# Mutating an antibody Fv against a Rap1a immunity protein

Target, a Rap1a immunity protein domain-containing protein from unclassified Mesorhizobium: MKYIIAVAVVLVSSQASKAAEGTQLLGACRELVGGLHSNNQTKDGINVPNTFTSGLCMGSMEMLQALSQLRFQGESRPALALCVPTEVRTTQYARIVVKYLDAHPEELHQDGSYLAYMALNSAFPCKEAQSAK

Starting Fv (chains prefixed H: and L:, each numbered sequentially; target residues unprefixed): VH: QVQLQQSGAELMNPGASVKISCKSTGYSSIFYEWEWVKQRPGHGLEWMGEIDTFFDEINHNEKFKGKAIFTADASSNTAYMELSSLTSEDSAVYYCARTHGLVRGEDNYWGQGTLVTVSA VL: DVLMTQTPLSLPVSLGDQASISCRSSQTDPSNRLNNYLEWYLQKPGQSPKLLIYKASNRYSGVPDRVSGSGSGTDFTLKISRVEAEDLGVYYCFQDYFYPPTFGGGTKLEIK

A model of the two together, with the target as the first chain:
């Protein structure tokens, strides 16, 4: 979690890529979510926009979904404490992330991957983390 | 233990409107949808529509567009359905239900039903 | 709207019998995803519906293992291996895949 940048990072404001990663992710995922179009025929009939920026969001969500399924050998609990149920679609991942980022504009200077993880972990707390709260 | 409590039975005149409430207690998830189901005597169950409270989306069965308006108040955990221009066809028991919305079989809770009777 | 046809409409049984209820979709699903959105409900007299089976074959919490569901494509079946008094009522299948979601017409399970 590397947005907590020492004064030195603040001094090198050229770290715009770090400060903009949350805003980059939000922009990409807003484009994906805003371009979703239901065919109004079936539960799964959702068209995804065919743009490079939407693809960046979709790729990030697919990576998070894959990471959520990692297990240490012989263990059933998620290795990375990401407890998103398997039937949640990656377009829904994107919708959850957009809603989280829209509600937390003060955090957008942070790393986009970290914020996406936090958004999904907030939405689907693991039972152990849930009891700790 | 999630519980849903609906408002009491209503006896209404034709052409009037009625607003039914459904209050949830015992929260389990930030994801939930309010479902509304109609049951006329001899007609089984009909799905009327839903509110997804996380994404703020409302879906109607086309049959009930213009008849039913769905709203929800997150601060009070209460959903509402308003039926307008009542006719005898609207005489039924109306159920609310609360579902997860994203995960099947996770949450499925029903209210006790609200009888609406429209006088002839 | 997709019609979910249940048979039989009335199923008289003796306690301890096996019961079997059929539900068929009027619309084909080449993607074979309808079963992921197929549910069974029981409505006992004077009560709200209660979920029994979701995703065609999974038992909801608290549902005894004598109640089972199966099926895919357009044809689905609910079975009760040994009918008990608490199983009596009206059974509805429900699909939430084709828009709009629809219930079957119901099957009344009753004592002979």
């Amino acid at each position: 979690m590397k947005y907590i940048i020492a004064v030195a990072v603040v001094l090198v404001s050229s770290q715009a890529s770090k400060a903009a990663e949350g805003t980059q992710l939000l922009g990409a995922c807003r484009e994906l979510v805003g371009g979703l179009h239901s065919n109004n025929q079936t539960k799964d009939g959702i068209n995804v926009p065919n743009t490079f920026t939407s693809g960046l969001c979709m790729g990030s969500m697919e990576m998070l979904q894959a990471l959520s399924q990692l297990r240490f050998q012989g263990e059933s609990r998620p290795a990375l404490a990401l407890c998103v149920p398997t039937e949640v679609r990656t377009t829904q991942y994107a919708r959850i992330v957009v809603k989280y980022l829209d509600a937390h504009p003060e955090e957008l200077h942070q790393d986009g991957s970290y914020l996406a993880y936090m958004a999904l972990n907030s939405a689907f707390p693991c039972k152990e983390a849930q009891s700790a709260k | 233990q999630v519980q849903l409590q609906q408002s009491g039975a209503e006896l209404m005149n034709p052409g009037a409107s009625v607003k039914i409430s459904c209050k949830s207690t015992g929260y389990s998830s930030i994801f939930y949808e309010w479902e509304w189901v109609k049951q006329r005597p001899g007609h089984g169950l009909e799905w009327m529509g839903e509110i997804d409270t996380f994404f703020d989306e409302i879906n109607h069965n086309e049959k009930f567009k213009g008849k039913a308006i769905f709203t929800a108040d997150a601060s009070s955990n209460t959903a509402y359905m308003e039926l307008s221009s009542l006719t005898s066809e609207d005489s039924a028991v109306y159920y609310c239900a609360r579902t997860h919305g994203l995960v099947r079989g996770e949450d499925n809770y029903w209210g006790q039903g609200t009888l609406v009777t429209v006088s002839a | 709207d997709v019609l979910m046809t249940q048979t039989p409409l009335s199923l008289p049984v003796s306690l301890g019998d096996q019961a079997s209820i059929s539900c068929r979709s009027s619309q084909t699903d080449p993607s074979n995803r309808l079963n992921n959105y197929l549910e069974w409900y029981l409505q006992k007299p004077g009560q709200s519906p209660k979920l029994l089976i979701y995703k065609a074959s999974n038992r909801y919490s608290g549902v005894p293992d004598r109640v089972s569901g199966s099926g895919s494509g357009t044809d689905f079946t609910l079975k009760i291996s040994r009918v008990e008094a608490e199983d009596l009522g009206v059974y509805y299948c429900f699909q939430d895949y084709f828009y709009p979601p629809t219930f079957g017409g119901g099957t009344k399970l009753e004592i002979k």

All structures and outcomes here are model predictions, not experimental measurements.

## 1. L:R33M/L:Y97F

L:R33M/L:Y97F is inferior by the score to the starting design, our first incumbent. In CDR-L1, methionine rests against R89 but cannot replace the arginine's salt bridge to D44. In CDR-L3, phenylalanine keeps the backbone hydrogen bond to K43 but stops packing on K43 and D44. Either loss could be responsible.

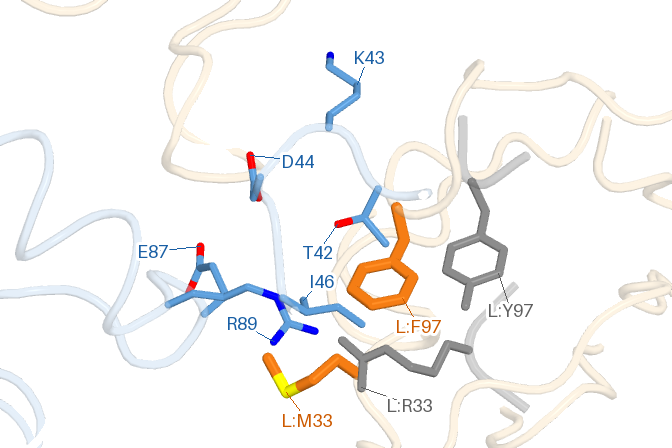
L:R33M/L:Y97F near T42, K43, D44 and R89, with old side chains gray, new ones orange and target residues blue. These views use one predicted model apiece and draw its polar contacts as dashes; some don't hold up in repeat predictions, and the text doesn't count them.

## 2. H:E57W/L:F98T

With H:E57W/L:F98T, the modelled interface deteriorates sharply. No reliable binding mode emerges, so we can reason only from the old contacts. Tryptophan removes the CDR-H2 charge that pairs with R95, while threonine removes the CDR-L3 ring lying against T42.

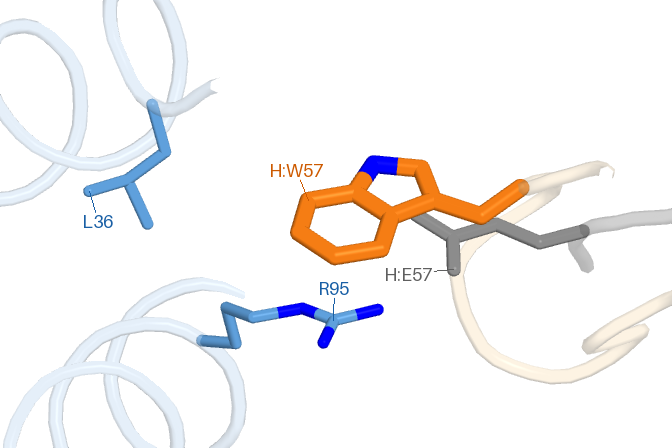
H:E57W with target residues L36 and R95.

## 3. H:S29N/H:I30P/L:A56V

H:S29N/H:I30P/L:A56V is predicted to be strongly deleterious, and its placement is uncertain. Of the replaced residues, only H:I30 touches the target steadily, at A123. Proline restricts the backbone and may reshape CDR-H1, though the other mutations could act indirectly.

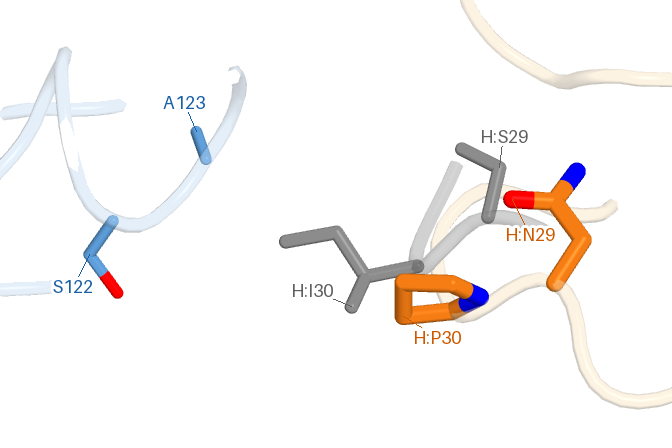
H:S29N/H:I30P beside S122 and A123.

## 4. H:I30F/H:D56H

H:I30F/H:D56H is a poorer predicted binder. Phenylalanine packs on A123 as isoleucine does, whereas histidine only grazes K99, the aspartate's salt-bridge partner. The missing charge is a plausible cause, although H:V103 also loses contact with E87.

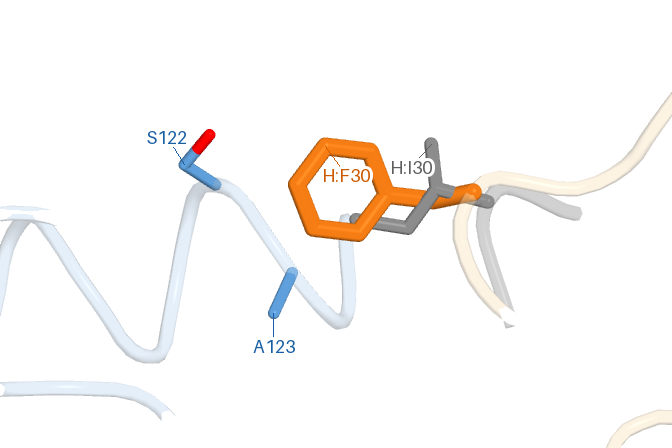
H:I30F beside S122 and A123.

## 5. H:F31W/L:Y97T

H:F31W/L:Y97T is far inferior by the score, with no dependable model of the complex. H:F31 in CDR-H1 sits against a hydrophobic patch formed by I96, A123 and F124, where tryptophan may be too bulky. Threonine, meanwhile, probably cannot cover T42, K43 and D44 as L:Y97 does.

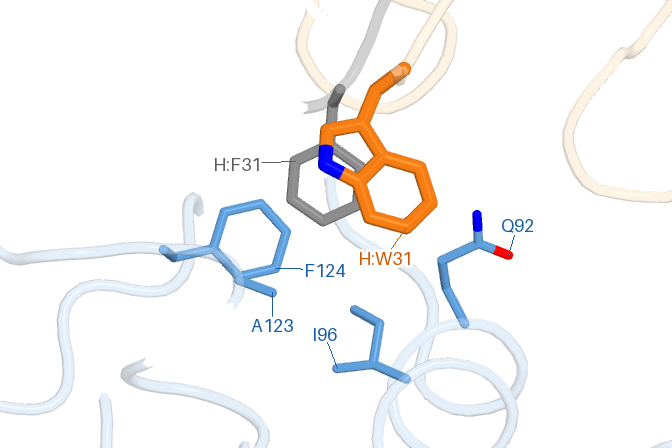
H:F31W among Q92, I96, A123 and F124.

## 6. H:F55R/H:D56S/L:Y99D

For H:F55R/H:D56S/L:Y99D, the modelled interface deteriorates severely and the docking becomes uncertain. Arginine replaces a ring packed on R95 and I96, possibly repelling R95. Serine gives up the salt bridge to K99, and aspartate removes the ring against Q41. These effects cannot be separated.

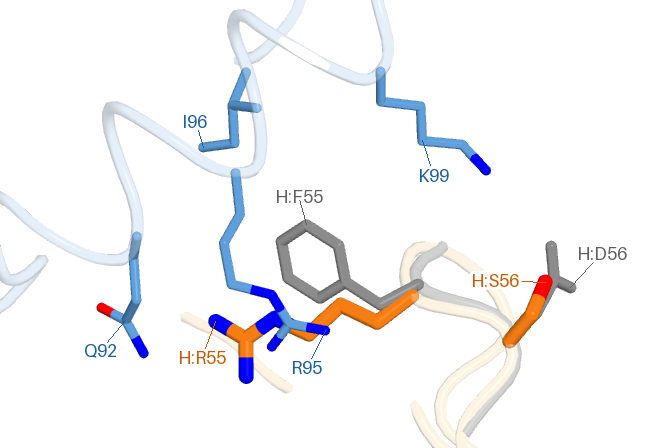
H:F55R/H:D56S overlaid on the earlier pose, near R95, I96 and K99.

## 7. H:F54W/L:Y37D

H:F54W/L:Y37D is a much poorer predicted binder, without a trustworthy pose. H:F54 packs on I96 and K99 and hydrogen-bonds to K99 through its backbone, an arrangement a larger ring might disturb. L:Y37 packs on K43 and hydrogen-bonds to D44, which an aspartate could repel.

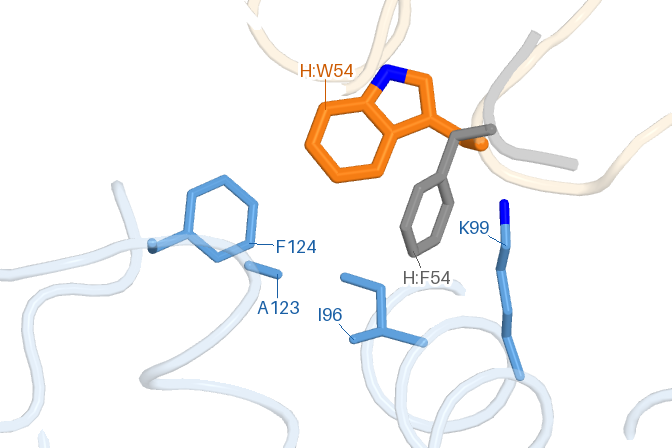
H:F54W near I96, K99, A123 and F124.

## 8. H:F31V/L:F98L

H:F31V/L:F98L is predicted to be highly deleterious. Both positions stay hydrophobic, yet the model cannot place the antibody with confidence. Valine may be too short for the I96/A123/F124 patch, or leucine may substitute poorly for the flat ring against T42.

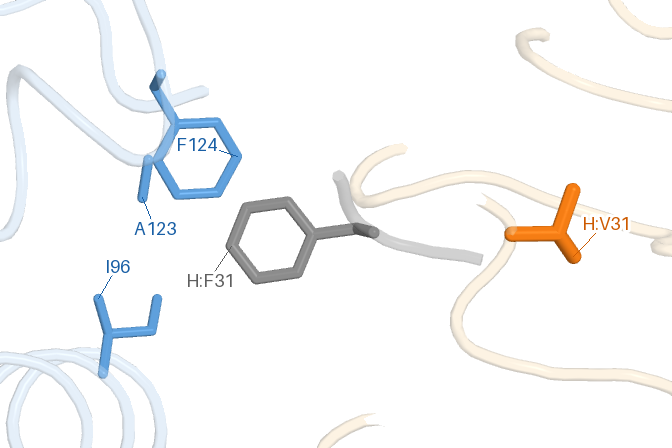
H:F31V overlaid on the earlier pose, facing I96, A123 and F124.

## 9. H:F55K/L:Y97W

By the score, H:F55K/L:Y97W is greatly inferior, and no convincing pose results. As in mutant 6, a positive charge replaces the ring beside R95. Tryptophan may also fit badly where tyrosine follows the T42–D44 loop.

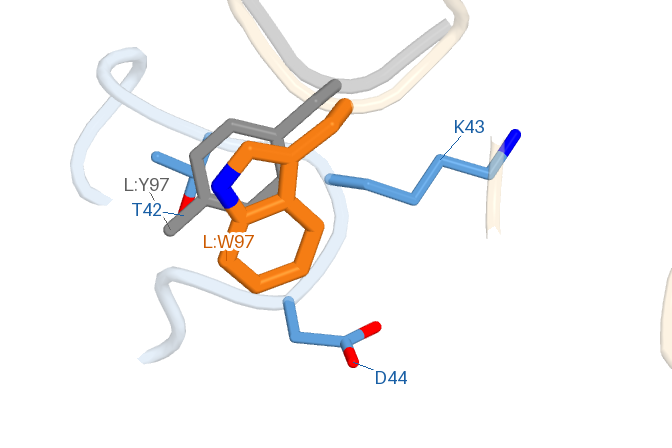
L:Y97W beside T42, K43 and D44.

## 10. H:E57A/L:Y97F

H:E57A/L:Y97F is a poorer predicted binder. Alanine hardly reaches R95, so that salt bridge disappears, and phenylalanine retains only the packing on D44. The antibody shifts: H:E50 pairs with K43, H:F55 meets K99 and H:L102 meets F124, but H:I30 leaves A123 and H:F31 leaves I96 and F124. The new contacts apparently do not compensate.

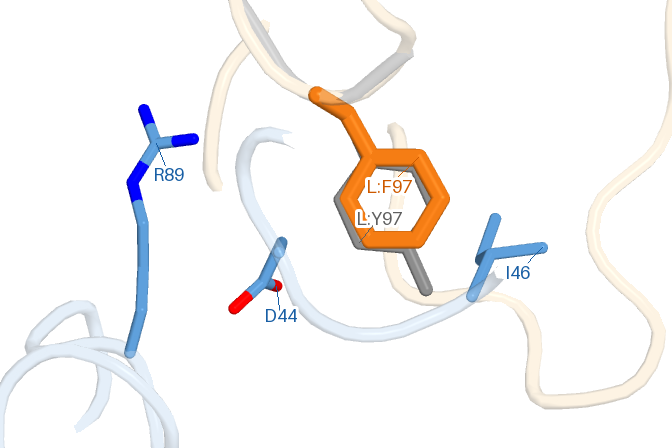
L:Y97F near D44, I46 and R89, with the old binder overlaid on the new pose.

## 11. L:S31N/L:Y99V

With L:S31N/L:Y99V, the modelled interface improves. Valine preserves the backbone hydrogen bond to Q41 and extends packing from Q41 to N40 and T42, perhaps because a compact side chain nestles closer to this loop. L:Y97 takes over from L:Y37 in hydrogen-bonding to D44, and L:D96 packs on K43. L:31 makes no steady contact before or after, but may matter indirectly. This mutant becomes the incumbent.

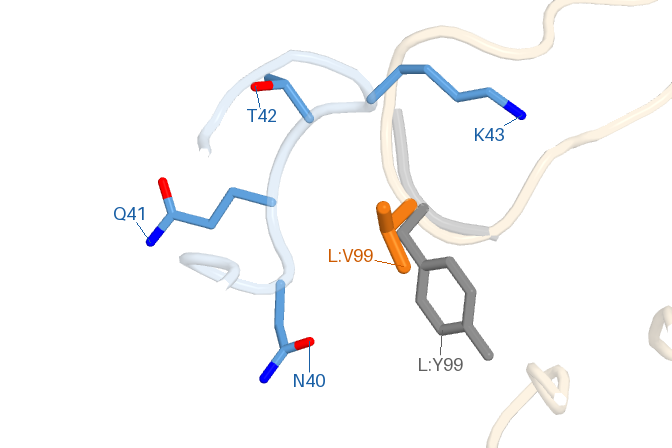
L:Y99V against N40, Q41, T42 and K43.

## 12. H:F31R/H:V103L/L:D96F

H:F31R/H:V103L/L:D96F is predicted to be severely deleterious, leaving the pose unresolved. Arginine brings charge to the hydrophobic patch, and phenylalanine abolishes the L:D96 salt bridge to K43. Leucine lengthens a CDR-H3 side chain already touching P85 and E87. Any of these could contribute.

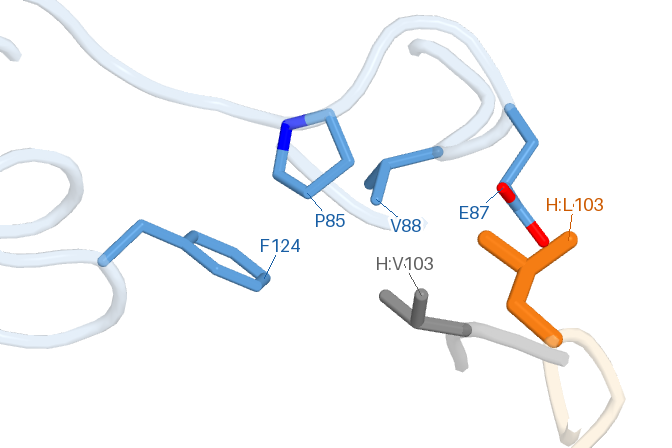
H:V103L overlaid on the earlier pose, near P85, E87, V88 and F124.

## 13. H:E57D/L:F98Y

H:E57D/L:F98Y is superior by the score and becomes the incumbent. The shorter acid still pairs with R95, and the ring, now bearing a hydroxyl, still lies against T42. Elsewhere, packing of L:Y97 on K43 is gained, while the H:D56 salt bridge to K99 is lost. These contacts do not clearly explain the gain.

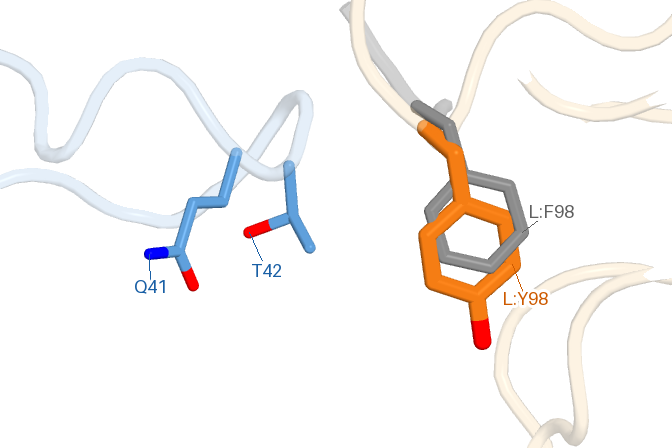
L:F98Y beside Q41 and T42.

## 14. H:F31I/H:W34Y/H:T53V

H:F31I/H:W34Y/H:T53V is a better predicted binder and is carried forward. Isoleucine maintains the packing on I96, A123 and F124, so this patch does not require an aromatic partner. H:34 and H:53 have no steady target contact in either form. H:H100 and H:V103 now reach F124, and H:D56 regains its salt bridge to K99. The loops may be settling closer, but no single mutation can be credited.

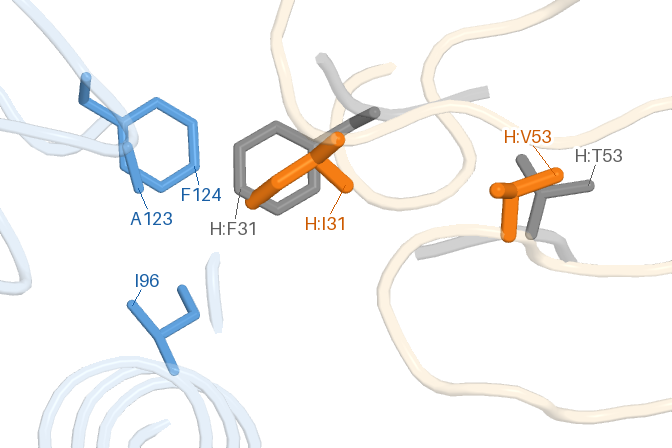
H:F31I/H:T53V with I96, A123 and F124.

## 15. H:I31Y/H:V103F

The modelled interface deteriorates drastically with H:I31Y/H:V103F, and no credible pose remains. Both replaced residues touch F124, so two added rings may crowd it. Tyrosine also brings a hydroxyl to a nonpolar patch, and phenylalanine may not fit valine's place against P85 and E87.

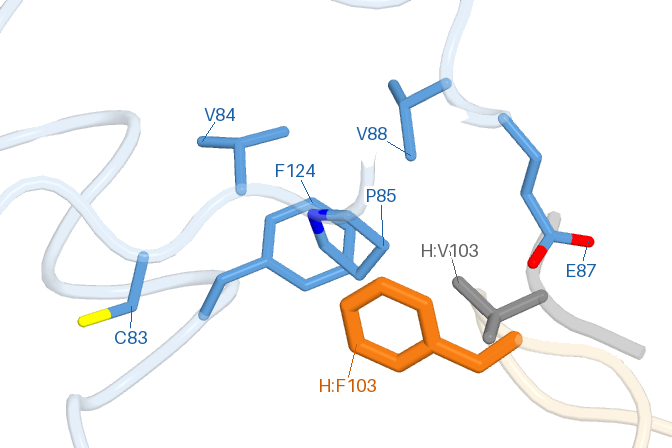
H:V103F overlaid on the earlier pose, near P85, E87, V88 and F124.

## 16. H:D57E/L:V99Y

H:D57E/L:V99Y is predicted to be roughly neutral, so the incumbent stays. Both mutations restore starting residues. Glutamate still pairs with R95, and tyrosine keeps the contacts with N40 and Q41, including the backbone hydrogen bond, but loses T42. The gains in mutants 11 and 13 may therefore owe something to L:S31N and L:F98Y, or these reversions may offset each other.

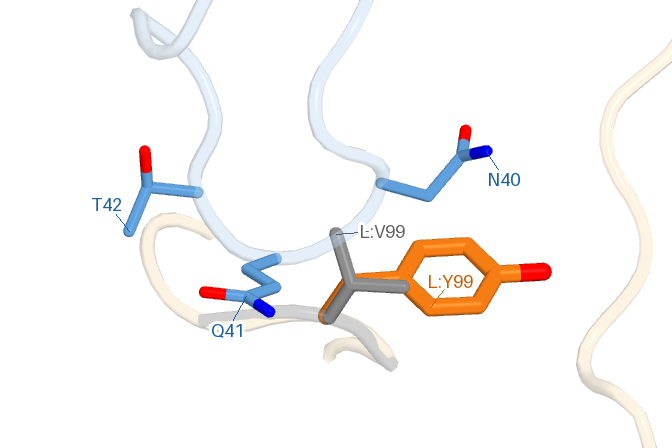
L:V99Y beside N40, Q41 and T42.

## The best design

Mutant 14 is the best overall, far superior to the start by the score and with a confidently modelled interface. It carries H:F31I/H:W34Y/H:T53V/H:E57D and L:S31N/L:F98Y/L:Y99V.

Final sequence: VH: QVQLQQSGAELMNPGASVKISCKSTGYSSIIYEYEWVKQRPGHGLEWMGEIDVFFDDINHNEKFKGKAIFTADASSNTAYMELSSLTSEDSAVYYCARTHGLVRGEDNYWGQGTLVTVSA VL: DVLMTQTPLSLPVSLGDQASISCRSSQTDPNNRLNNYLEWYLQKPGQSPKLLIYKASNRYSGVPDRVSGSGSGTDFTLKISRVEAEDLGVYYCFQDYYVPPTFGGGTKLEIK

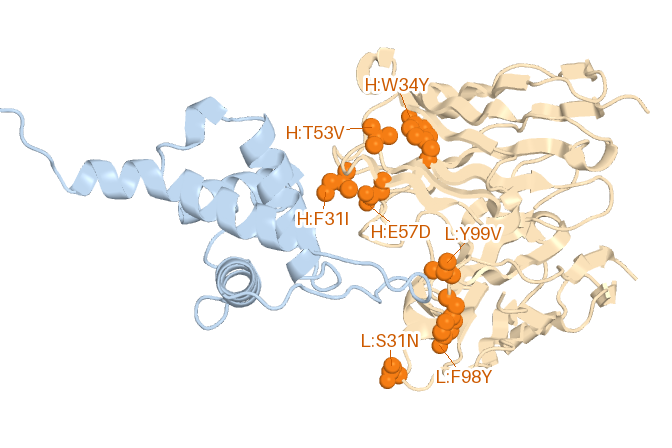
The final complex, with the target pale blue, the binder pale orange and side chains that differ from the start as orange spheres.

## What this target wants

On the helical face around I96, A123 and F124, the predictions favor hydrophobic side chains: isoleucine at H:30, isoleucine or phenylalanine at H:31, and phenylalanine at H:54 and H:55. A compact valine at H:103 spans P85, E87 and F124.

Around that patch, they favor complementary charges: aspartate at H:56 for K99, either acid at H:57 for R95, aspartate at L:96 for K43 and arginine at L:33 for D44. The final model also pairs H:E106 with K127 and L:K55 with E87, though neither binder position is varied here.

Along the N40–D44 loop, they favor tyrosine at L:37 and L:97, an aromatic ring at L:98, and valine or tyrosine at L:99, with CDR-L3 backbone hydrogen bonds to Q41 and K43.

The predictions argue against removing those acids, placing positive charge at H:31 or H:55, enlarging H:54 or H:103, and introducing proline at H:30. Tryptophan, tyrosine and valine at H:31 also appear only in poorer mutants. Because every mutant combines mutations, each of these preferences remains an inference.